Engineer: The surface this antibody Fv covers is a stretch of beta sheet with adjoining helices and loops, on the ribonuclease P protein component from Butyrivibrio.

The target is: MKSLRKSHEFKNVYNNGRSIADRYLVLYVWENKTQDSYLGISCSKKIGNSVVRHHFARLIREIVRLHEQMFNSGLNIVVVARSASKDADYHTLEDSFLKLMARAHLMQNSEQV

The starting design is: VH: EVKLLESGPGLVAPSESLSITCTISGFDLSVASISWIRQPPGKGLEWLGVIWYNGNKNFNSLFKSRLSITRDNSKSQVFLEMDSLQTDDTAMYYCAKDMEHIGFDYWGQGTSVTVSS VL: EIVMTQSPKFMSTSIGDRVNITCKATQNVDDQVTWYQQKPGQSPQALIFLVDLQNTGVPARFTGSGSGTDFTLTINNVKSEDLADYFCLQDQQPPFTFGSGTKLEIK

This is the structural model for those sequences.
């Protein structure tokens, strides 16, 4: 997935997208009417220092990289860290992210045959 | 820029009906949920109901028998109807963007409704 | 229906003080609590979502805490612009209910 970088790109997702959350993450998702998908990651300074925030972002990028073939196309996704994400490991965040995507009906149907 | 704007009658006679239109811009209503809230003068906030993104609705049981909430996605509008108004229905009426169990992130400026003979 | 009992109802404080406002739910609402600020003559504005997730542009001195049934909004280093009414909301289940509000006055 390509990256969202500018603040107006994040605002577009917050304003036009749907939101869903659990203990670890908030996802904002906007269907952009293209074939390309974009990922933004938001981690407040309240969550931790730059090392903690960079680690969170690296984990989210890896989760997305490993699973993006299963997502619907044309998604602008912003992943927002909640305070419980500070100490969450890869598998905890992976379970959270994939469950939220499934609950929002953003996963391709693997059983459609 | 996200914006919600309520438009209502201002003054309503007792026993008559209230009709308020919430016009939205800066987001796609067809995938959004809208809650209605009112605030009597000098008092707290009172949730009236919600129309969800899929068209389903929930109403506060105190008002359910006299409320209707509908939407027109093509006009980016949500409508609140309330029947049989009395003087204690005097309030500021708000529509708000509902993030579906995450809270309300944007509120309209509100429209004042006075129920008086 | 879930009742949100908010306290205090009224608080008079000085600039630089620390203020705590509490909401207690009659049953478990998980994390689905939002804190609102309503300045005189304005509509409510969200401060904190999901107990402790600060809304964009909200000063760091506003923090939230709690879980389940007990929730707190903390205002550190109170400033004159914090003169407002404050409300909690639960939206875990309909009917969604607000706390009765706290009027914060600055000396």
């Amino acid at each position: 997935m390509k990256s969202l970088r500018k603040s107006h790109e994040f605002k577009n997702v917050y304003n036009n997208g749907r939101s869903i959350a659990d203990r670890y993450l908030v996802l904002y998702v906007w269907e952009n009417k293209t074939q390309d998908s974009y990922l933004g990651i938001s981690c407040s300074k309240k969550i931790g220092n730059s090392v903690v925030r960079h680690h969170f972002a690296r984990l989210i990028r890896e989760i997305v990289r490993l699973h993006e073939q299963m997502f619907n196309s044309g998604l602008n996704i912003v992943v927002v860290a909640r305070s419980a994400s500070k100490d969450a490991d890869y598998h905890t965040l992976e379970d959270s992210f994939l469950k939220l995507m499934a609950r929002a009906h953003l996963m391709q149907n693997s059983e459609q045959v | 820029e996200v914006k919600l704007l309520e438009s209502g009658p201002g003054l309503v006679a007792p026993s008559e009906s209230l009709s308020i239109t919430c016009t939205i811009s800066g987001f796609d209503l067809s995938v959004a949920s809208i809650s209605w809230i009112r605030q009597p003068p000098g008092k707290g906030l009172e949730w009236l109901g919600v129309i969800w993104y899929n068209g389903n609705k929930n109403f506060n049981s105190l008002f359910k028998s006299r409320l209707s909430i509908t939407r027109d996605n093509s006009k980016s509008q949500v409508f609140l109807e309330m029947d049989s108004l009395q003087t204690d229905d005097t309030a500021m009426y708000y529509c708000a963007k509902d993030m579906e169990h995450i809270g309300f992130d944007y509120w309209g400026q509100g429209t004042s409704v006075t129920v008086s003979s | 229906e879930i009742v949100m009992t908010q306290s205090p109802k009224f608080m008079s404080t000085s600039i630089g003080d620390r203020v705590n406002i509490t909401c207690k739910a009659t049953q478990n609402v998980d994390d689905q609590v939002t804190w609102y600020q309503q300045k005189p003559g304005q509509s409510p504005q969200a401060l904190i979502f999901l107990v402790d997730l600060q809304n964009t542009g909200v000063p760091a001195r506003f923090t939230g805490s709690g879980s389940g049934t007990d929730f707190t909004l903390t205002i550190n280093n109170v400033k004159s612009e914090d003169l407002a009414d404050y409300f909690c909301l639960q939206d875990q289940q309909p009917p969604f209910t607000f706390g009765s509000g706290t009027k914060l006055e600055i000396k």

Analyst: Every structure and binding outcome here is a prediction, with no measurement behind it. Numbering runs sequentially along each chain. At the start, the heavy chain covers target N15 and R18 through A21, while the light chain meets target K46, V80, R82 and S83.

Engineer: Is the design predicted to bind worse after heavy G26F?

Analyst: Yes, far worse. Heavy G26, in CDR-H1, only grazes target N15 and N16, and the variant has no reliable placement on the target. Phenylalanine may be too bulky for this part of the loop. The starting design remains the current lead.

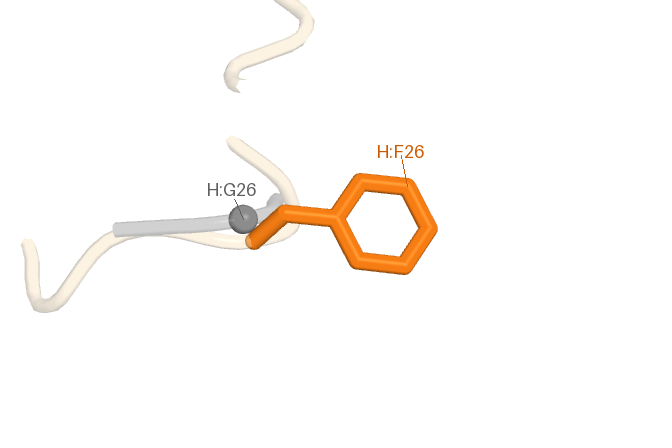
Heavy G26F is overlaid on the earlier pose, old side chain gray and new orange, with target residues, otherwise blue, too distant to draw. Only one of the repeated predictions is pictured each time, with dashes for its possible hydrogen bonds; the text follows the consensus of the predictions, so the two can differ.

Engineer: Is predicted binding stronger or weaker with heavy E100Q/I102F?

Analyst: Much weaker, so neither is kept. In CDR-H3, heavy E100 forms a salt bridge with target R18, and heavy I102 rests against target S19, I20 and A21. The variant removes a charge and adds a large ring, but its position is uncertain, and I cannot separate the two effects.

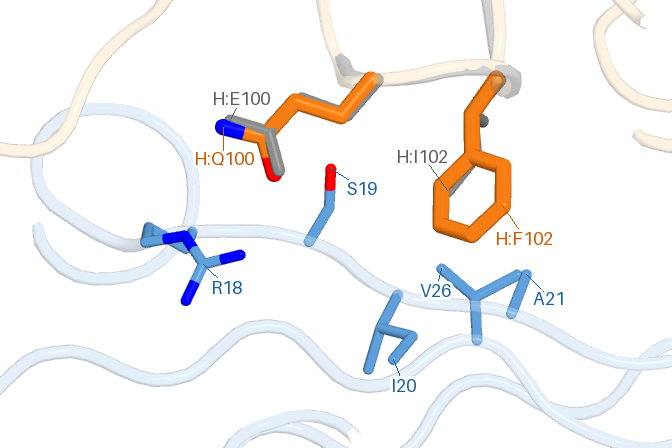
Heavy E100Q/I102F is overlaid on the earlier pose beside target R18, S19, I20, A21 and V26.

Engineer: Is the light L50F variant expected to be worse at binding than the current lead?

Analyst: Yes, much worse, and it is dropped. Light L50, in CDR-L2, lies against target R82, whereas phenylalanine yields no dependable complex. Both side chains are hydrophobic, which suggests that size or shape matters beside this arginine.

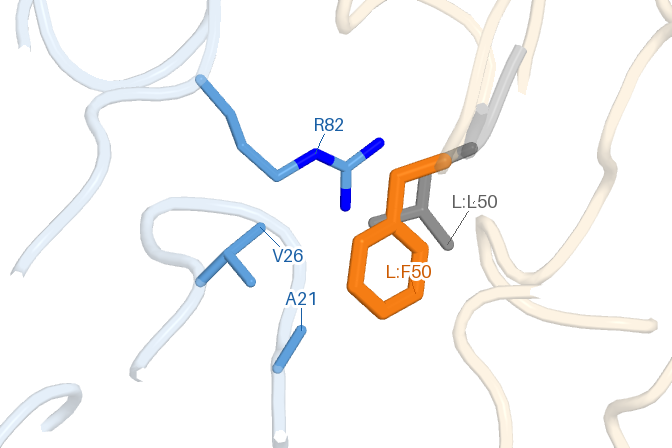
Light L50F appears with target A21, V26 and R82.

Engineer: What happens to computed affinity when light D31K is introduced?

Analyst: It falls sharply, so the aspartate stays. Light D31, in CDR-L1, makes a salt bridge with target R82. Lysine would replace that attraction with two neighboring positive charges, a plausible reason why the variant finds no settled position.

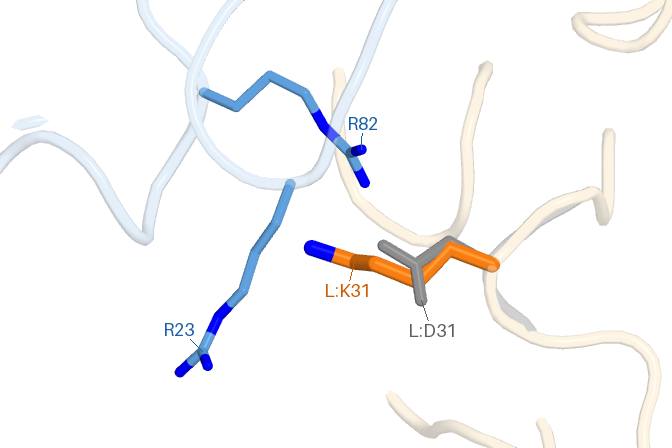
Light D31K is overlaid on the earlier pose near target R23 and R82.

Engineer: Does heavy F27R/K97D reduce predicted affinity?

Analyst: Yes, greatly, and the current lead stands. Heavy F27 in CDR-H1 brushes target N15 and N16, and heavy K97 at the base of CDR-H3 brushes target Y14 and N15. The new contacts cannot be trusted, and the faint old ones explain little. These residues may help support their loops.

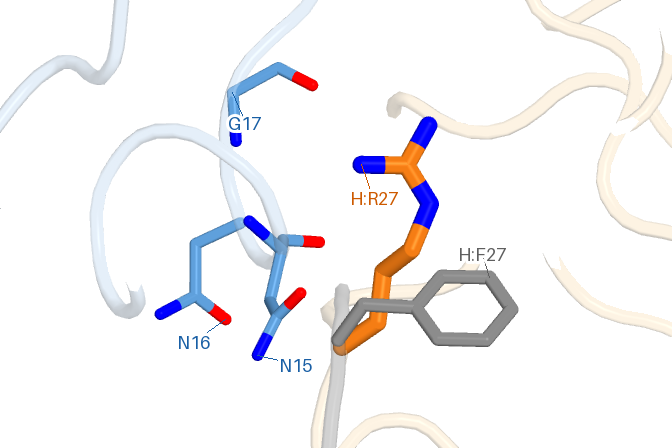
Heavy F27R is overlaid on the earlier pose by target N15, N16 and G17.

Engineer: After light V51A/L53E, is the design modelled as a worse binder than the current lead?

Analyst: Yes, it is worse, and both substitutions are discarded. In CDR-L2, light V51 has no consistent target contact, while light L53 sits against target V80. The variant's placement is unclear. A charged glutamate would probably suit that hydrophobic neighbor poorly, though the smaller alanine could also alter the loop.

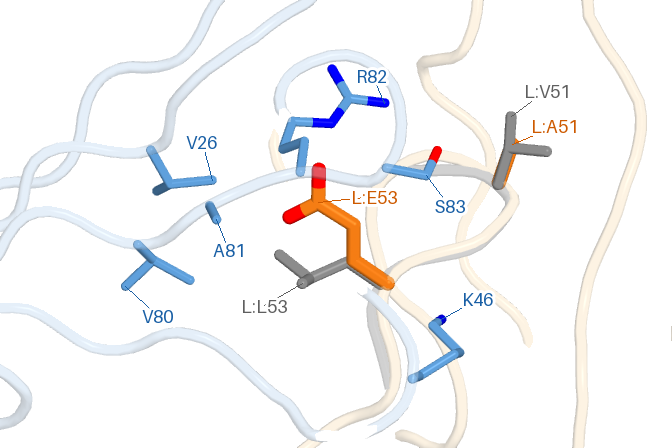
Light V51A/L53E is overlaid on the earlier pose with target V26, K46 and V80 through S83.

Engineer: Which word fits predicted binding with light Q92R, stronger or weaker?

Analyst: Stronger, by a wide margin, and this becomes the current lead. Neither glutamine nor arginine at this CDR-L3 position keeps in touch with the target, so the contacts do not explain the gain.

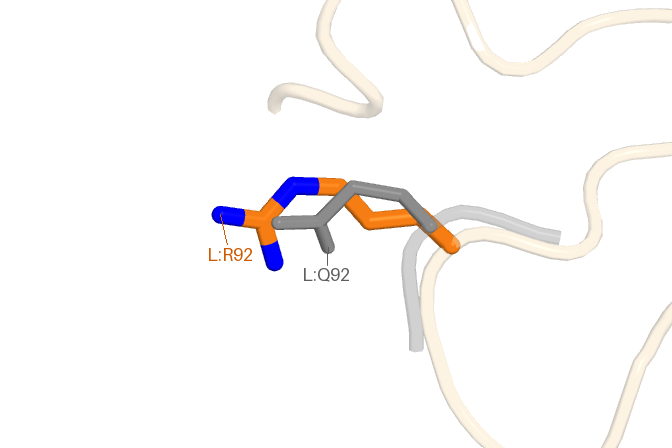
Light Q92R is shown with no target residue near enough to draw.

Engineer: Is heavy F27Y/Y53L computed to bind worse than this new lead?

Analyst: Yes, far worse, so it is set aside. Heavy F27, just touching target N15 and N16, gains a hydroxyl. Heavy Y53 in CDR-H2 loses the ring that lies against target R18. Aromatic rings pair well with arginine, so that loss may matter, but with no clear bound arrangement either substitution could be responsible.

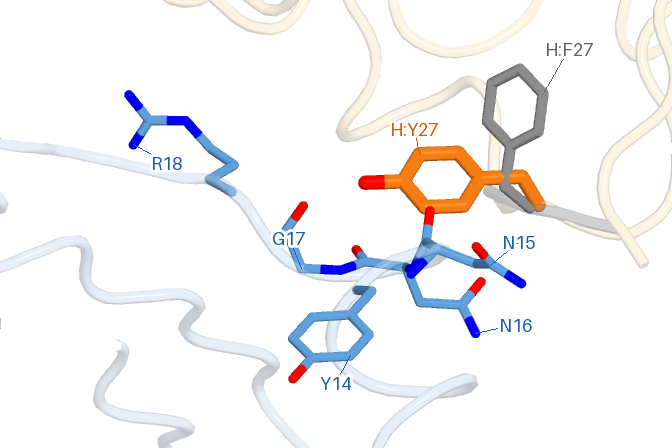
Heavy F27Y is overlaid on the earlier pose alongside target Y14 through R18.

Engineer: What does heavy F27Y/E100D do to expected affinity?

Analyst: It drops steeply, and the current lead is unchanged. The same hydroxyl is added near target N15 and N16, and the acid that pairs with target R18 becomes one carbon shorter. No trustworthy complex emerges. Keeping the charge at heavy position 100 is not enough here, though the tyrosine may be the cause.

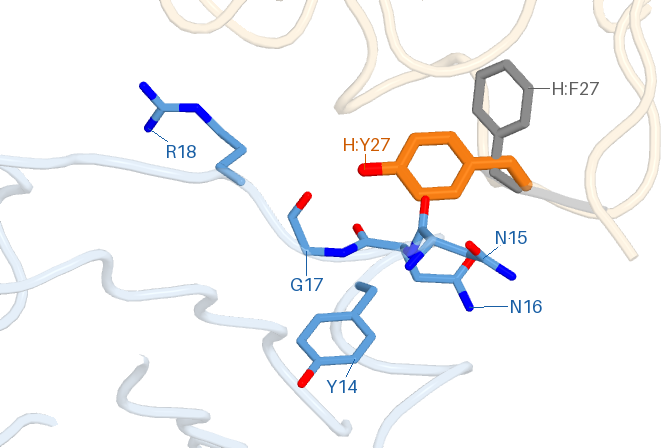
Heavy F27Y is superimposed on the earlier pose near target Y14 through R18.

Engineer: Does heavy I102R with light D31E lower modelled affinity?

Analyst: Yes, severely, and neither carries forward. Arginine puts a long, charged side chain where heavy I102 fits against target S19, I20 and A21. Glutamate lengthens the light-chain acid that pairs with target R82. Either could spoil the fit, and the variant's own contacts remain unresolved.

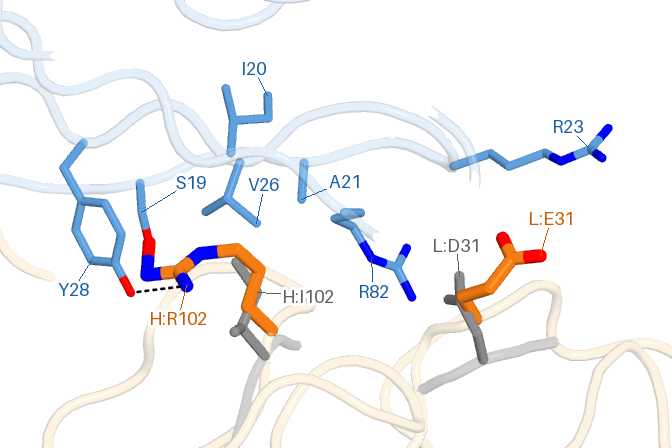
Heavy I102R and light D31E appear with target S19 through A21, R23, V26, Y28 and R82.

Engineer: Is the design a worse predicted binder after heavy F27H/I102V?

Analyst: Yes, much worse, so the current lead holds. Histidine makes the ring near target N15 and N16 more polar, and valine trims a carbon from the side chain covering target S19 through A21. The variant cannot be placed with confidence. Looser packing is possible, but so is a disturbed CDR-H1.

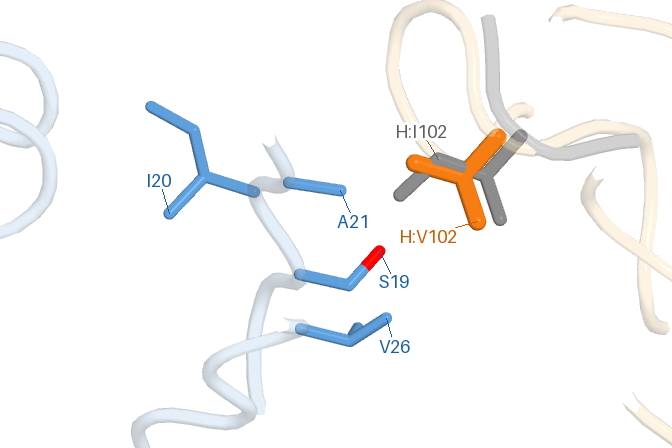
Heavy I102V is shown with target S19, I20, A21 and V26.

Engineer: Stronger or weaker: what is the prediction for heavy Y53L/K97I/Y106D?

Analyst: Far weaker, and all three are dropped. They remove the heavy Y53 ring beside target R18, the heavy K97 charge near target Y14 and N15, and the CDR-H3 tyrosine that hydrogen-bonds to target N15. With no reliable structure for the complex, I cannot divide the loss among them.

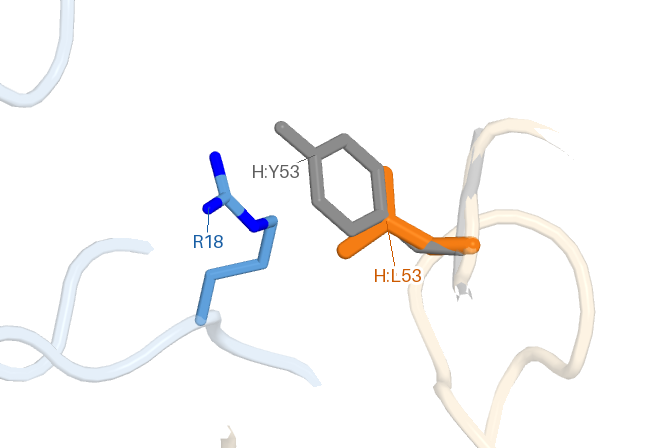
Heavy Y53L is overlaid on the earlier pose next to target R18.

Engineer: Is the heavy V31N/D98T variant expected to be worse at binding than the current lead?

Analyst: No, it is better, and it takes over, retaining light Q92R. In CDR-H1, heavy V31 skims target N16 and R18, and asparagine also skims target W30. Heavy position 98, in CDR-H3, has no lasting target contact before or after.

Its neighbors shift, however. Heavy M99 gains packing against target Y28, and the backbone hydrogen bond to target S19 passes from heavy M99 to heavy E100. Heavy E100 loses its salt bridge with target R18, and heavy I102 leaves target I20. A reseated loop may explain the gain, but neither substitution can take sole credit.

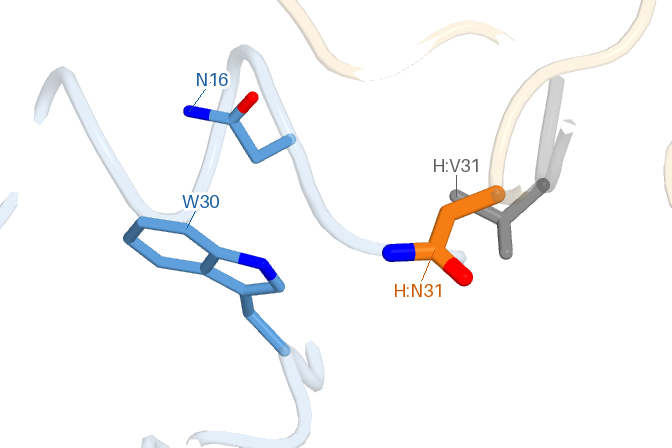
Heavy V31N appears beside target N16 and W30.

Engineer: What happens to predicted affinity when heavy F27Y/Y106L is added?

Analyst: It falls a long way, and the pair is rejected. Heavy F27 still only grazes target N15 and N16, whereas heavy Y106 both presses against target N15 and hydrogen-bonds to it. The variant's placement is doubtful. Leucine's side chain cannot make that bond, although heavy F27Y again clouds the explanation.

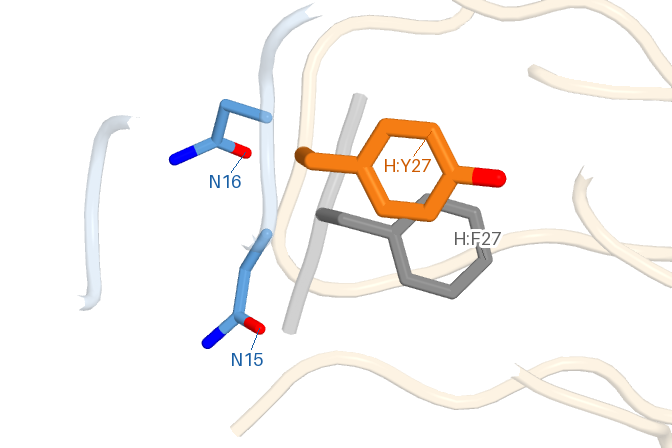
Heavy F27Y is shown with target N15 and N16.

Engineer: Does heavy K97S reduce computed affinity?

Analyst: Yes, heavily, so lysine stays. In the current lead, heavy K97 lies against target N15 and hydrogen-bonds to its backbone. Serine gives no convincing bound position. It is probably too short to reach, and it lacks the charged amine that suits backbone carbonyls.

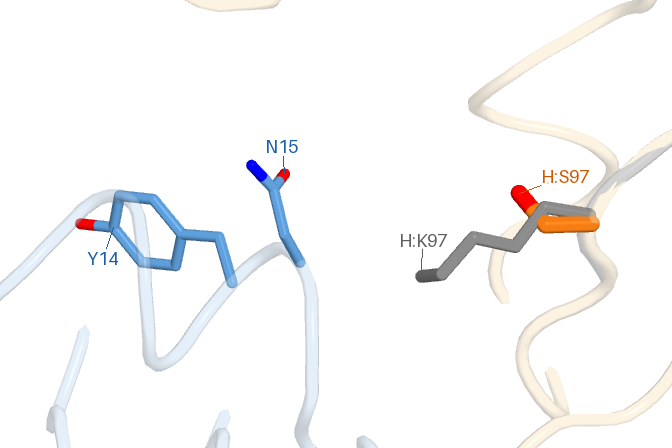
Heavy K97S is overlaid on the earlier pose by target Y14 and N15.

Engineer: Is the design predicted to bind worse after heavy G26T/H101D with light L53M?

Analyst: No, it binds better in the prediction and becomes the current lead. In CDR-H3, heavy H101 rests on target I20. Aspartate instead lies against target A21, hydrogen-bonds to its backbone and forms a salt bridge with target R103. The flexible light M53 trades leucine's contact with target V80 for target V26 and R82. Heavy T26, like glycine, only brushes target N16.

Nearby, heavy D28 gains packing with target N16 and a hydrogen bond to target W30, and heavy N31 settles against that tryptophan. Light D52 loses its hydrogen bond to target S83. The new charge pair is an appealing explanation, but no variant isolates it.

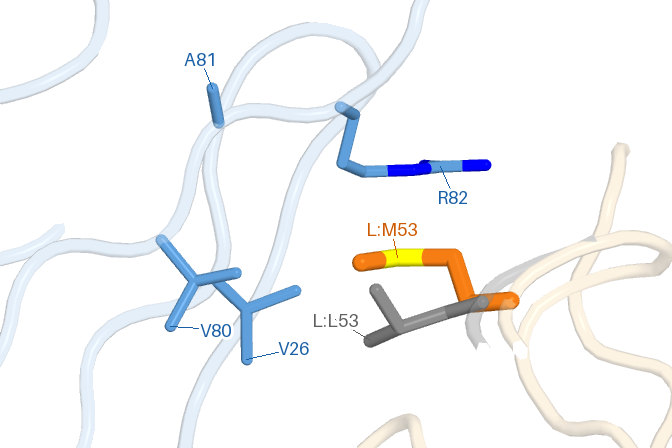
Light L53M appears with target V26, V80, A81 and R82.

Engineer: Which design comes out best overall?

Analyst: This one, carrying heavy G26T/V31N/D98T/H101D and light L53M/Q92R. It is predicted to bind far better than the start, with a confidently modelled interface.

Its sequence is: VH: EVKLLESGPGLVAPSESLSITCTISTFDLSNASISWIRQPPGKGLEWLGVIWYNGNKNFNSLFKSRLSITRDNSKSQVFLEMDSLQTDDTAMYYCAKTMEDIGFDYWGQGTSVTVSS VL: EIVMTQSPKFMSTSIGDRVNITCKATQNVDDQVTWYQQKPGQSPQALIFLVDMQNTGVPARFTGSGSGTDFTLTINNVKSEDLADYFCLQDRQPPFTFGSGTKLEIK

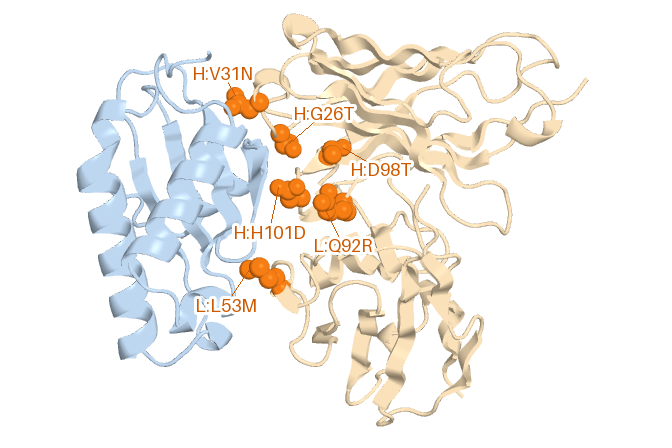
The final complex shows the target in pale blue and the binder in pale orange, with side chains that differ from the start as orange spheres.

Engineer: What does this target want from a binder?

Analyst: The predictions favor acids facing two of its arginines: light D31 at target R82 and heavy D101 at target R103. They favor a long hydrogen-bond donor at heavy K97, which in the final design reaches the backbone of target Y14, N15 and G17.

They also favor nonaromatic hydrophobic side chains, with heavy M99 and I102 over target S19 and Y28, and light L50 and M53 against target R82. Tyrosines at heavy 53 and 106 meet target R18 and N15 respectively, and polar heavy D28 and N31 meet target W30. Light R92 is favored for reasons the contacts leave open.

The clearest things to avoid are phenylalanine at heavy 26 or light 50, lysine at light 31, and serine at heavy 97. Every variant replacing heavy F27, Y53, E100, I102 or Y106 is also predicted to bind worse, as is the one with glutamate at light 53, but each carries other substitutions, so those warnings are less certain.